The target is an SseB protein N-terminal domain-containing protein from Agreia.

Target sequence: MTDSSASGDPDFDVRLAADPVHNELEQSLLDGIRGEVRQTVFISAFLTTPVFALSRTETSGDAAEGFSPLVLSTVGGAPMLPLFTDLARVPADYLEIAPHTVALTGGRFVASVADEVGIVVNPGHPIGFELSPGALAAIRRDFTESQQG

Starting antibody Fv, with heavy (HC) and light (LC) chains each numbered sequentially: VH: DVQLQESGPSLVKPSQTLSLTCSVTGDSFTIWLWSWIRKFPGNRLEYMGYVFWDGDTYYNPSLKSRISITRDTSKNQYYLDLNSVTTEDTATYYCANGNLRYWGQGTLVTVSA VL: DIVLTQSPATLSVTPGNSVSLSCRASQSVGNKLHWYQQKSHESPRLLIKAASTLLSGIPSRFSGSGSGTDFTLSINSVETEDFGMYFCQQSQGGLRTFGGGTKLEIK

Computed backbone of the complex, before any changes:
């Protein structure tokens, strides 16, 4: 889940310099990738911060109606809902298929995504991460208990 | 990269249903939207339609009464059914992704009595 | 349907020379015009997307230009591996359509 710039991606610093962080959530993710904060810190930041999904159809309210999310294919793995920490991270070709943006906290997306679907944050960007369906199920148990308390 | 591979019969009799399978593999995140295209003798390409992750489809209006595109997300496969074929449906059939960047190798289907 | 008309139908060229292939749309497609190469017994290969964006791994001798209804694929200094069919394809309309193709052959 987390990647260190010293041991993970040899092109990480080059790519980051070309497209640096845009907001505090992205800074928290970067700190987690570098090992400067624990995973729980940046997961908590993700769960409580608005992020963007893409929909093929216009939505209303809190995405209660009309949400038809763009989903990504993976090899041998679960399909993944892409989420973006900033609209600037959205590839243009994704918008051709799913032109409507939906902003909810990461936790609201985790609670609502189908059981067989994972989440990928900022696909194709060095500041990003993936959550498997199993990881999402674990987060749902912990997050739901926290919210009900 | 995404890899696509068509499979199915190479010969179909008129009035029958042409049924093809596309198997999808690869290691890149690609929009889950999968297409069928065919190439007629004489090099004319025709977009046939697509299926989206949730099962929603788009069909070429010229084929809409005869075509069905479905998918099985657990197998990473999607399917083409073309009903009531005639010799004019003889073509090489390709599966491809939504923006037509990745194509299968194609499979020639001949419709003849 | 948006009709794409490619010309010429066949283009004979000696390797080393440069060529231009034309694609004309029956109505504006903005920049949503894409170019494909198809060699014998191969599937189509995307060369240029959005009129002028060269895909990674495609030789720099290929370039695209145009917008609206008139588009050109240029090949500077044709090489022997460039012979084959070339198709344009538009994605502006709900129905994607292809041109009839230009066959590039050795002179």
């Amino acid at each position: 889940m987390t990647d260190s710039s010293a041991s993970g991606d040899p092109d990480f610093d080059v790519r980051l310099a070309a497209d640096p962080v845009h907001n505090e959530l992205e800074q928290s993710l970067l700190d987690g990738i570098r090992g400067e904060v624990r995973q729980t810190v940046f997961i908590s930041a993700f769960l409580t911060t608005p992020v963007f999904a893409l929909s093929r159809t216009e939505t209303s309210g809190d995405a209660a109606e009309g949400f038809s999310p763009l989903v990504l294919s993976t090899v041998g793995g679960a399909p993944m809902l892409p989420l973006f920490t900033d609209l600037a991270r959205v590839p243009a070709d994704y918008l051709e298929i799913a032109p409507h943006t939906v902003a909810l906290t990461g936790g609201r997306f985790v609670a609502s995504v189908a059981d067989e679907v994972g989440i990928v944050v900022n696909p194709g960007h060095p500041i990003g991460f993936e959550l498997s369906p199993g990881a999402l199920a674990a987060i749902r148990r912990d997050f739901t208990e926290s919210q009900q308390g | 990269d995404v890899q696509l591979q068509e499979s199915g019969p190479s010969l179909v009799k008129p009035s029958q249903t042409l049924s093809l399978t596309c198997s999808v593999t690869g290691d890149s995140f690609t929009i889950w939207l999968w297409s069928w295209i065919r190439k007629f003798p004489g090099n004319r390409l025709e977009y046939m339609g697509y299926v989206f992750w949730d099962g929603d489809t788009y069909y070429n209006p010229s084929l809409k009464s005869r075509i069905s595109i479905t998918r099985d997300t657990s197998k990473n496969q999607y399917y083409l059914d073309l009903n009531s074929v005639t010799t004019e449906d003889t073509a090489t059939y390709y599966c491809a992704n939504g923006n037509l960047r990745y194509w299968g190798q194609g499979t020639l289907v001949t419709v003849s009595a | 349907d948006i009709v794409l008309t490619q010309s010429p139908a066949t283009l004979s060229v000696t390797p080393g020379n440069s060529v231009s292939l034309s694609c004309r749309a029956s109505q504006s497609v903005g920049n949503k015009l894409h170019w494909y190469q198809q060699k014998s017994h191969e599937s189509p290969r995307l060369l240029i997307k959005a009129a002028s964006t060269l895909l990674s791994g495609i030789p720099s001798r290929f370039s695209g230009s145009g917008s609206g209804t008139d588009f050109t694929l240029s090949i500077n200094s044709v090489e022997t591996e460039d012979f084959g069919m070339y198709f344009c394809q538009q994605s502006q309309g709900g129905l994607r359509t292809f041109g009839g193709g230009t066959k590039l052959e050795i002179k």

All structures and outcomes here are computed by a model, and none has been tested experimentally.

## Step 1: HC T30I/D56S

With HC T30I/D56S, the model finds the antibody much less likely to bind than the starting design. HC T30, in CDR-H1, makes a backbone-to-backbone hydrogen bond with target S73, while HC D56, in CDR-H2, forms a salt bridge with target R56. The variant has no reliable placement. Serine cannot keep the charge pair, but either substitution could be responsible.

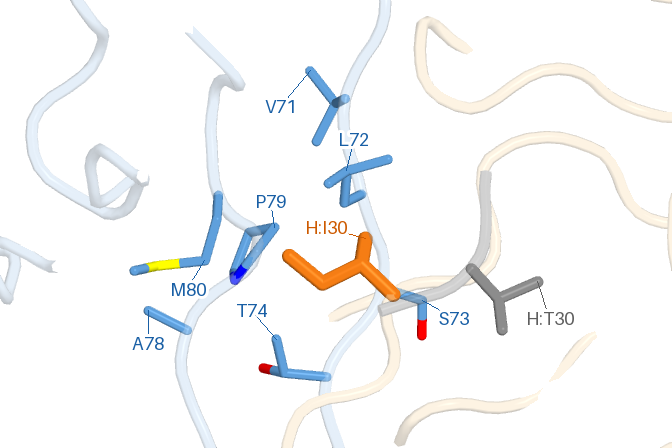
HC T30I overlaid on the starting pose near target L72, S73 and T74, with the old side chain gray, the new one orange and target residues blue. The close-ups each come from a single predicted structure, whose polar contacts are dashed; the discussion ignores those that don't recur across predictions.

## Step 2: HC T30W

HC T30W alone makes predicted binding much less likely, and the model cannot settle on a pose. Tryptophan has the same backbone atoms as threonine, so it could in principle keep the hydrogen bond to target S73. Its bulk may instead prevent the two backbones from lining up.

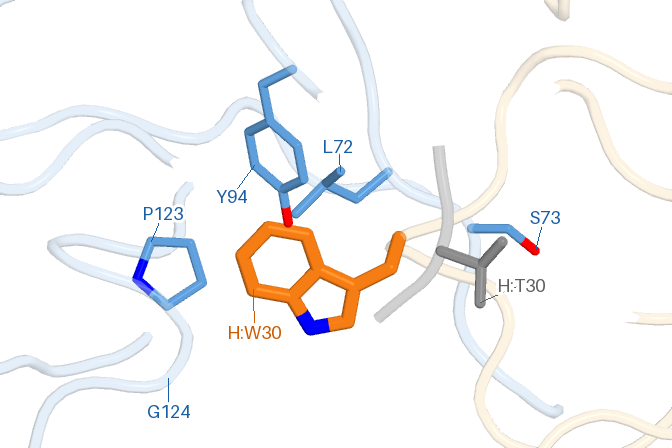
HC T30W overlaid on the starting pose near target L72, S73, Y94 and P123.

## Step 3: HC F29L/N99Y

The HC F29L/N99Y variant is far less likely to bind, by the model. HC F29 nestles among target L72, T74, M80, V120 and E130, whereas HC N99, in CDR-H3, only grazes target D93. No dependable complex emerges. Leucine may underfill the largely nonpolar site of the phenyl ring, though the tyrosine could also interfere.

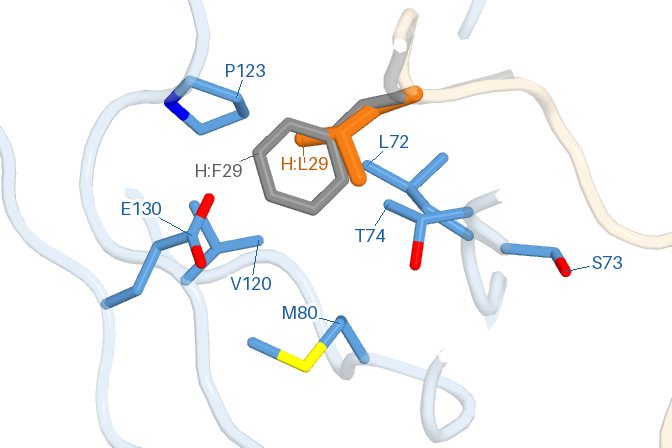
HC F29L with target L72, T74, M80, V120 and E130.

## Step 4: HC F29L/I31V

Pairing the substitutions HC F29L/I31V sharply lowers the predicted likelihood of binding. HC I31 rests against target L70, Y94 and I97, so two nearby hydrophobic side chains shrink at once. The resulting pose is uncertain, plausibly because too much packing is lost.

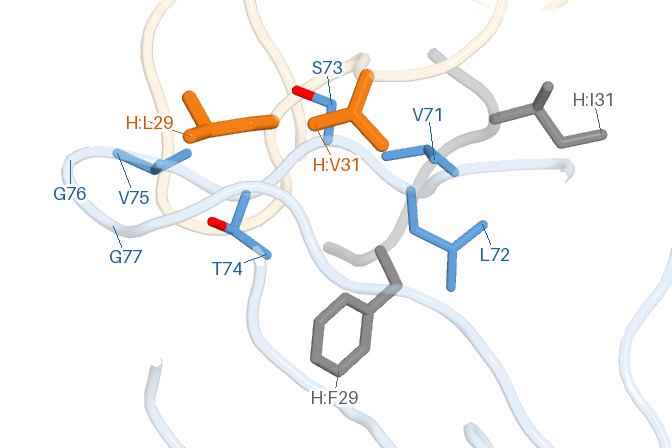
HC F29L/I31V overlaid on the starting pose near target V71, L72, S73 and T74.

## Step 5: HC I31S

HC I31S leaves the antibody much less likely to bind in the model, with no trustworthy pose. This single substitution shows that position 31 matters in its own right. A small, polar serine is presumably a poor replacement for isoleucine against the hydrophobic surface of target L70, Y94 and I97.

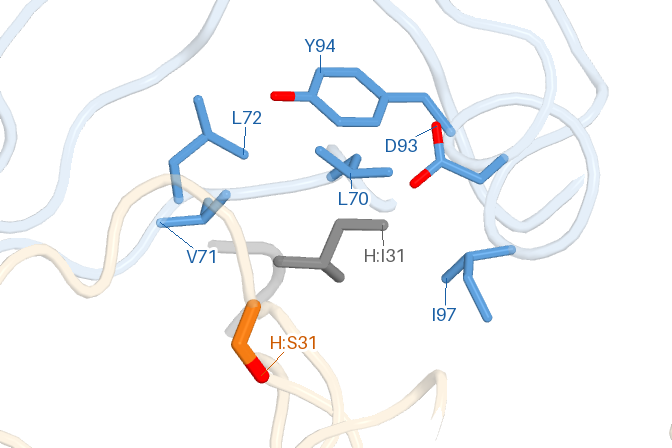
HC I31S overlaid on the starting pose near target L70, Y94 and I97.

## Step 6: HC I31L/LC K32W

For HC I31L/LC K32W, predicted binding is again far less likely. Leucine keeps the size of HC I31 but moves its branch point, which may spoil the fit against target L70, Y94 and I97. LC K32, in CDR-L1, has no stable contact to lose, but tryptophan adds bulk. Without a reliable pose, the two explanations stay open.

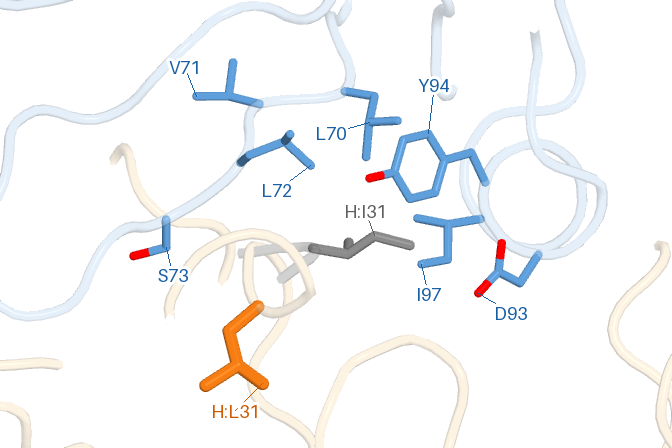
HC I31L with target L70, Y94 and I97.

## Step 7: HC D27W/W34H

The model rates HC D27W/W34H much less likely to bind. HC D27 only brushes target V75, and HC W34 lies against target S73. The variant cannot be placed with confidence. Either a large ring at 27 or a smaller, more polar one at 34 might unsettle CDR-H1.

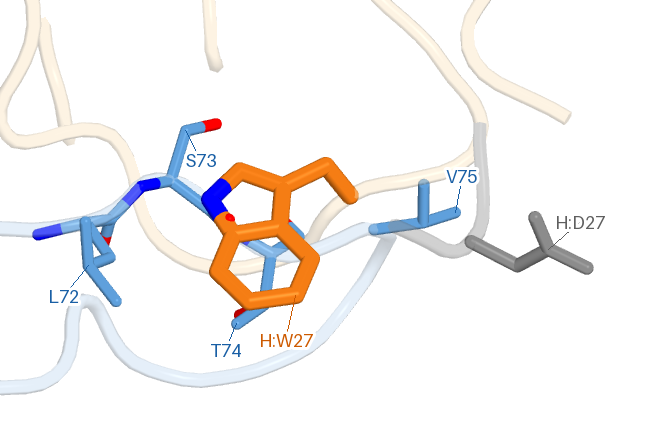
HC D27W overlaid on the starting pose near target S73, T74 and V75.

## Step 8: HC W53Y

HC W53Y is more likely to bind, by the model, and replaces the starting design as the current lead. Tyrosine at this CDR-H2 position packs against target V71 and P79, just as tryptophan does. The smaller ring may fit more comfortably, but the unchanged contacts do not explain the gain.

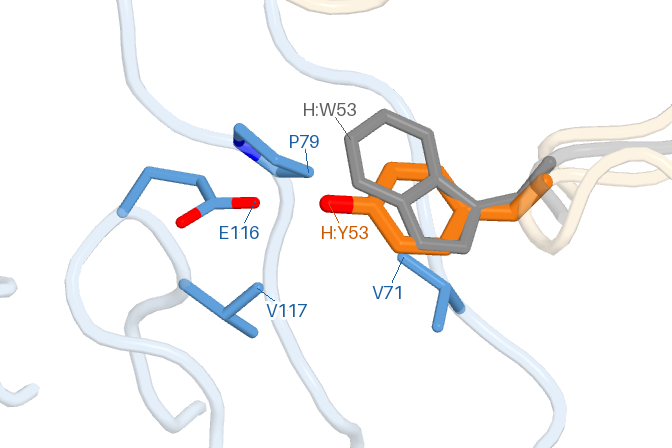
HC W53Y with target V71, P79, E116 and V117.

## Step 9: HC F52H/Y53L

Compared with the current lead, HC F52H/Y53L is predicted to be far less likely to bind. HC F52 sits against target R56 and P69, and HC Y53 against target V71 and P79. The variant finds no convincing pose. Flat rings pack well on proline and arginine, so a more polar histidine, a nonaromatic leucine or both may be at fault.

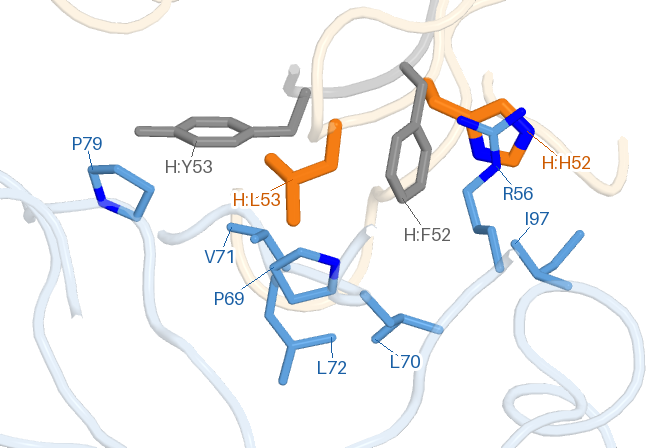
HC F52H/Y53L overlaid on the lead's pose near target R56, P69, V71 and P79.

## Step 10: HC F29L/I31M

HC F29L/I31M brings a steep drop in the modelled likelihood of binding and leaves the pose unresolved. Both side chains stay hydrophobic, yet leucine lacks the ring that meets target M80 and V120, and methionine is more flexible than the isoleucine beside target Y94. Shape appears to matter here, although neither substitution is tested alone.

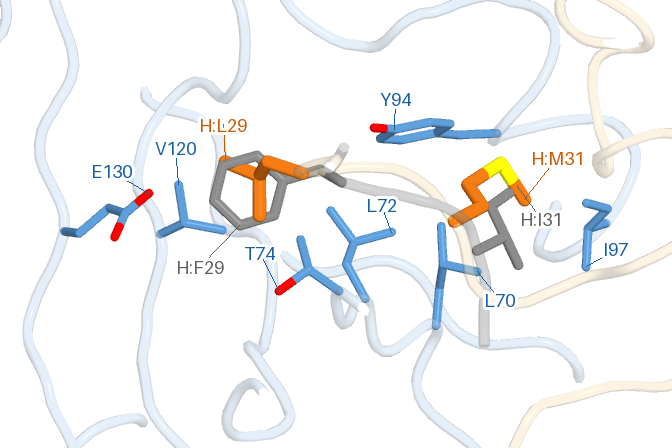
HC F29L/I31M with target L70, L72, Y94, I97 and V120.

## Step 11: LC K32R

LC K32R makes the antibody less likely to bind, by the model. Lysine has no consistent target contact, and arginine just reaches target E96 without forming a salt bridge. The charges are complementary, but this faint contact brings no benefit and does not explain the decline.

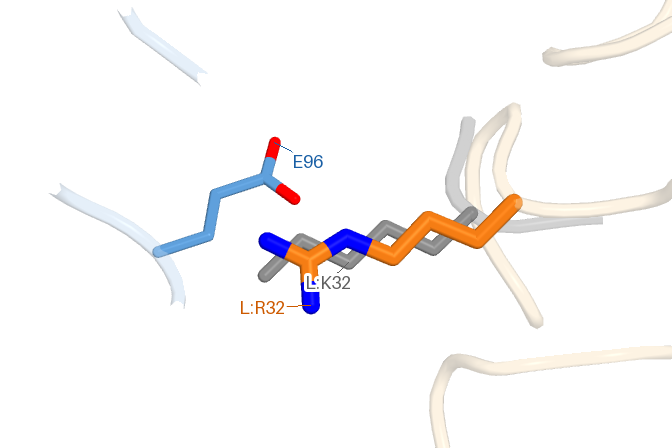
LC K32R with target E96.

## Step 12: HC N99L/LC K32R

The combination HC N99L/LC K32R is predicted to be more likely to bind and becomes the current lead. HC N99 has no steady contact in the previous lead, whereas leucine packs against D93 and I97 on a target helix. LC R32 now lies against target E96. Elsewhere, framework residue LC K49 gains a salt bridge to target D93 and LC S91 a hydrogen bond to target E96, while HC D54 loses its hydrogen bond to target S68.

Since LC K32R alone is unfavorable, the gain appears to depend on the leucine, whose nonpolar side chain may draw the antibody against the helix. Whether arginine helps in this setting is unknown.

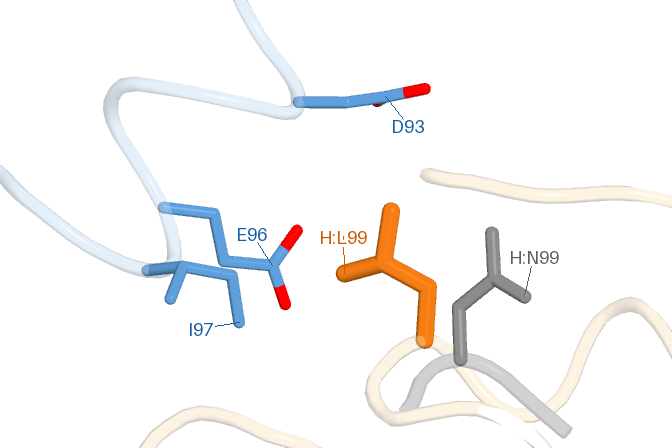
HC N99L with target D93, E96 and I97.

## Step 13: HC Y53R

After HC Y53R, the model considers binding much less likely and offers no dependable pose. The substitution trades the ring on target V71 and P79 for a flexible, charged side chain. Since both tryptophan and tyrosine are accommodated, this nonpolar patch probably prefers an aromatic face.

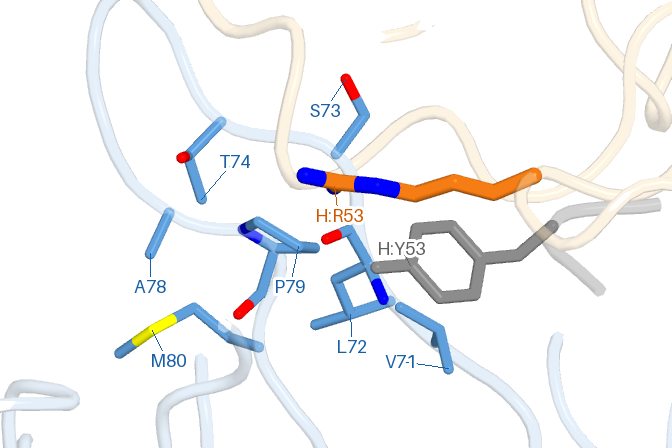
HC Y53R overlaid on the lead's pose near target V71, P79 and M80.

## Step 14: HC G26V/LC L55M

HC G26V/LC L55M raises the predicted likelihood of binding, and both substitutions are carried forward in the current lead. HC G26 barely reaches target V75, while valine packs against target S73 and T74. HC F29 also picks up target P123, and the hydrogen bond from LC S91 to target E96 disappears. LC position 55, in CDR-L2, makes no steady contact before or after. Valine's added packing is the likelier cause, but it is not isolated.

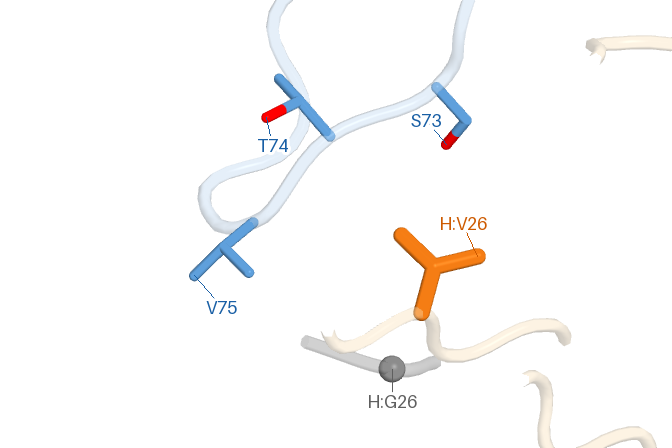
HC G26V with target S73, T74 and V75.

## Step 15: HC Y53K/D56K

By the model, HC Y53K/D56K is far less likely to bind, and its placement is unreliable. One lysine replaces the ring that now touches target V71, P79 and V117. The other turns a salt bridge with target R56 into a potential repulsion. Either could account for the result.

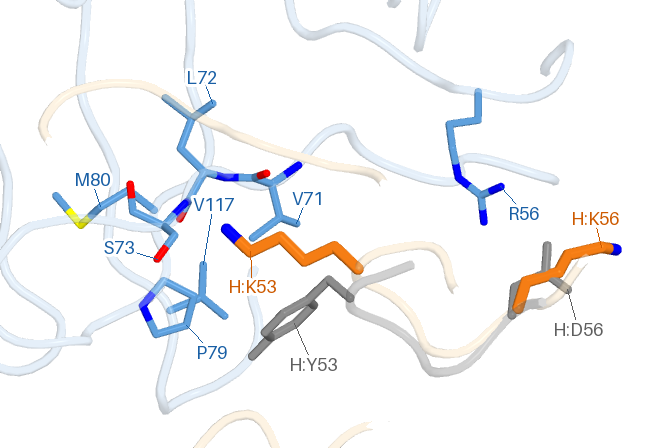
HC Y53K/D56K overlaid on the lead's pose near target R56, V71, P79 and V117.

## Step 16: HC S28K

HC S28K is about as likely to bind as the current lead, by the model, and is not kept. Serine and lysine both only skim target S73 and V75, suggesting that this side chain points mostly toward solvent.

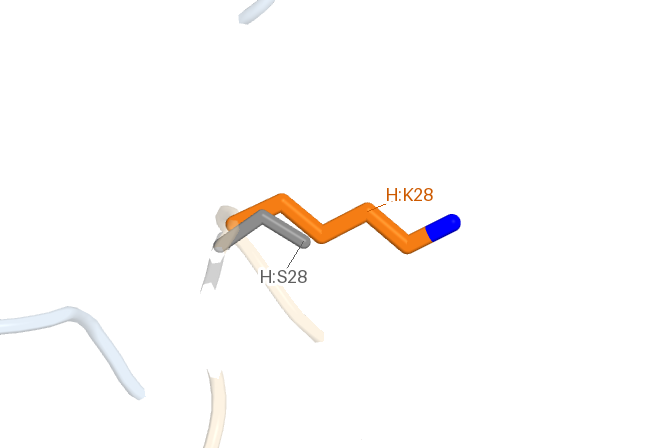
HC S28K, with no target residue close enough to be drawn.

## The final design and the target's preferences

The best design comes from step 14 and carries HC G26V/W53Y/N99L and LC K32R/L55M. Its interface is confidently modelled, and it is predicted to be much more likely to bind than the starting design.

Final sequence: VH: DVQLQESGPSLVKPSQTLSLTCSVTVDSFTIWLWSWIRKFPGNRLEYMGYVFYDGDTYYNPSLKSRISITRDTSKNQYYLDLNSVTTEDTATYYCANGLLRYWGQGTLVTVSA VL: DIVLTQSPATLSVTPGNSVSLSCRASQSVGNRLHWYQQKSHESPRLLIKAASTLMSGIPSRFSGSGSGTDFTLSINSVETEDFGMYFCQQSQGGLRTFGGGTKLEIK

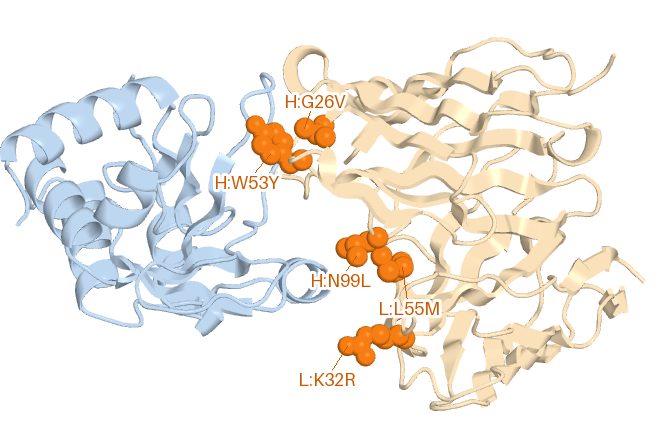
The final complex, with the target pale blue, the antibody pale orange and side chains that differ from the start as orange spheres.

The predictions favor keeping the core of CDR-H1 intact. HC T30 and W32 pair their backbones with target S73 and V71. The aromatic HC F29 fills the site around target L72, M80 and V120, and the branched, hydrophobic HC I31 covers target L70, Y94 and I97, with HC L33 also meeting I97.

In CDR-H2, they favor rings and negative charge: HC F52 against target R56 and P69, tyrosine at HC 53 against target V71, P79 and V117, and HC D54 and D56 paired with target R56. Around this core, the preferred designs add modest hydrophobic side chains where contact was sparse, with HC V26 against the target loop and HC L99 against the helix, where LC K49 pairs with target D93.

The clearest things to avoid, in these predictions, are tryptophan at HC 30, serine at HC 31, arginine at HC 53 and LC K32R on its own. Shrinking HC F29 or removing the charge of HC D56 also looks risky, though that evidence comes only from paired substitutions.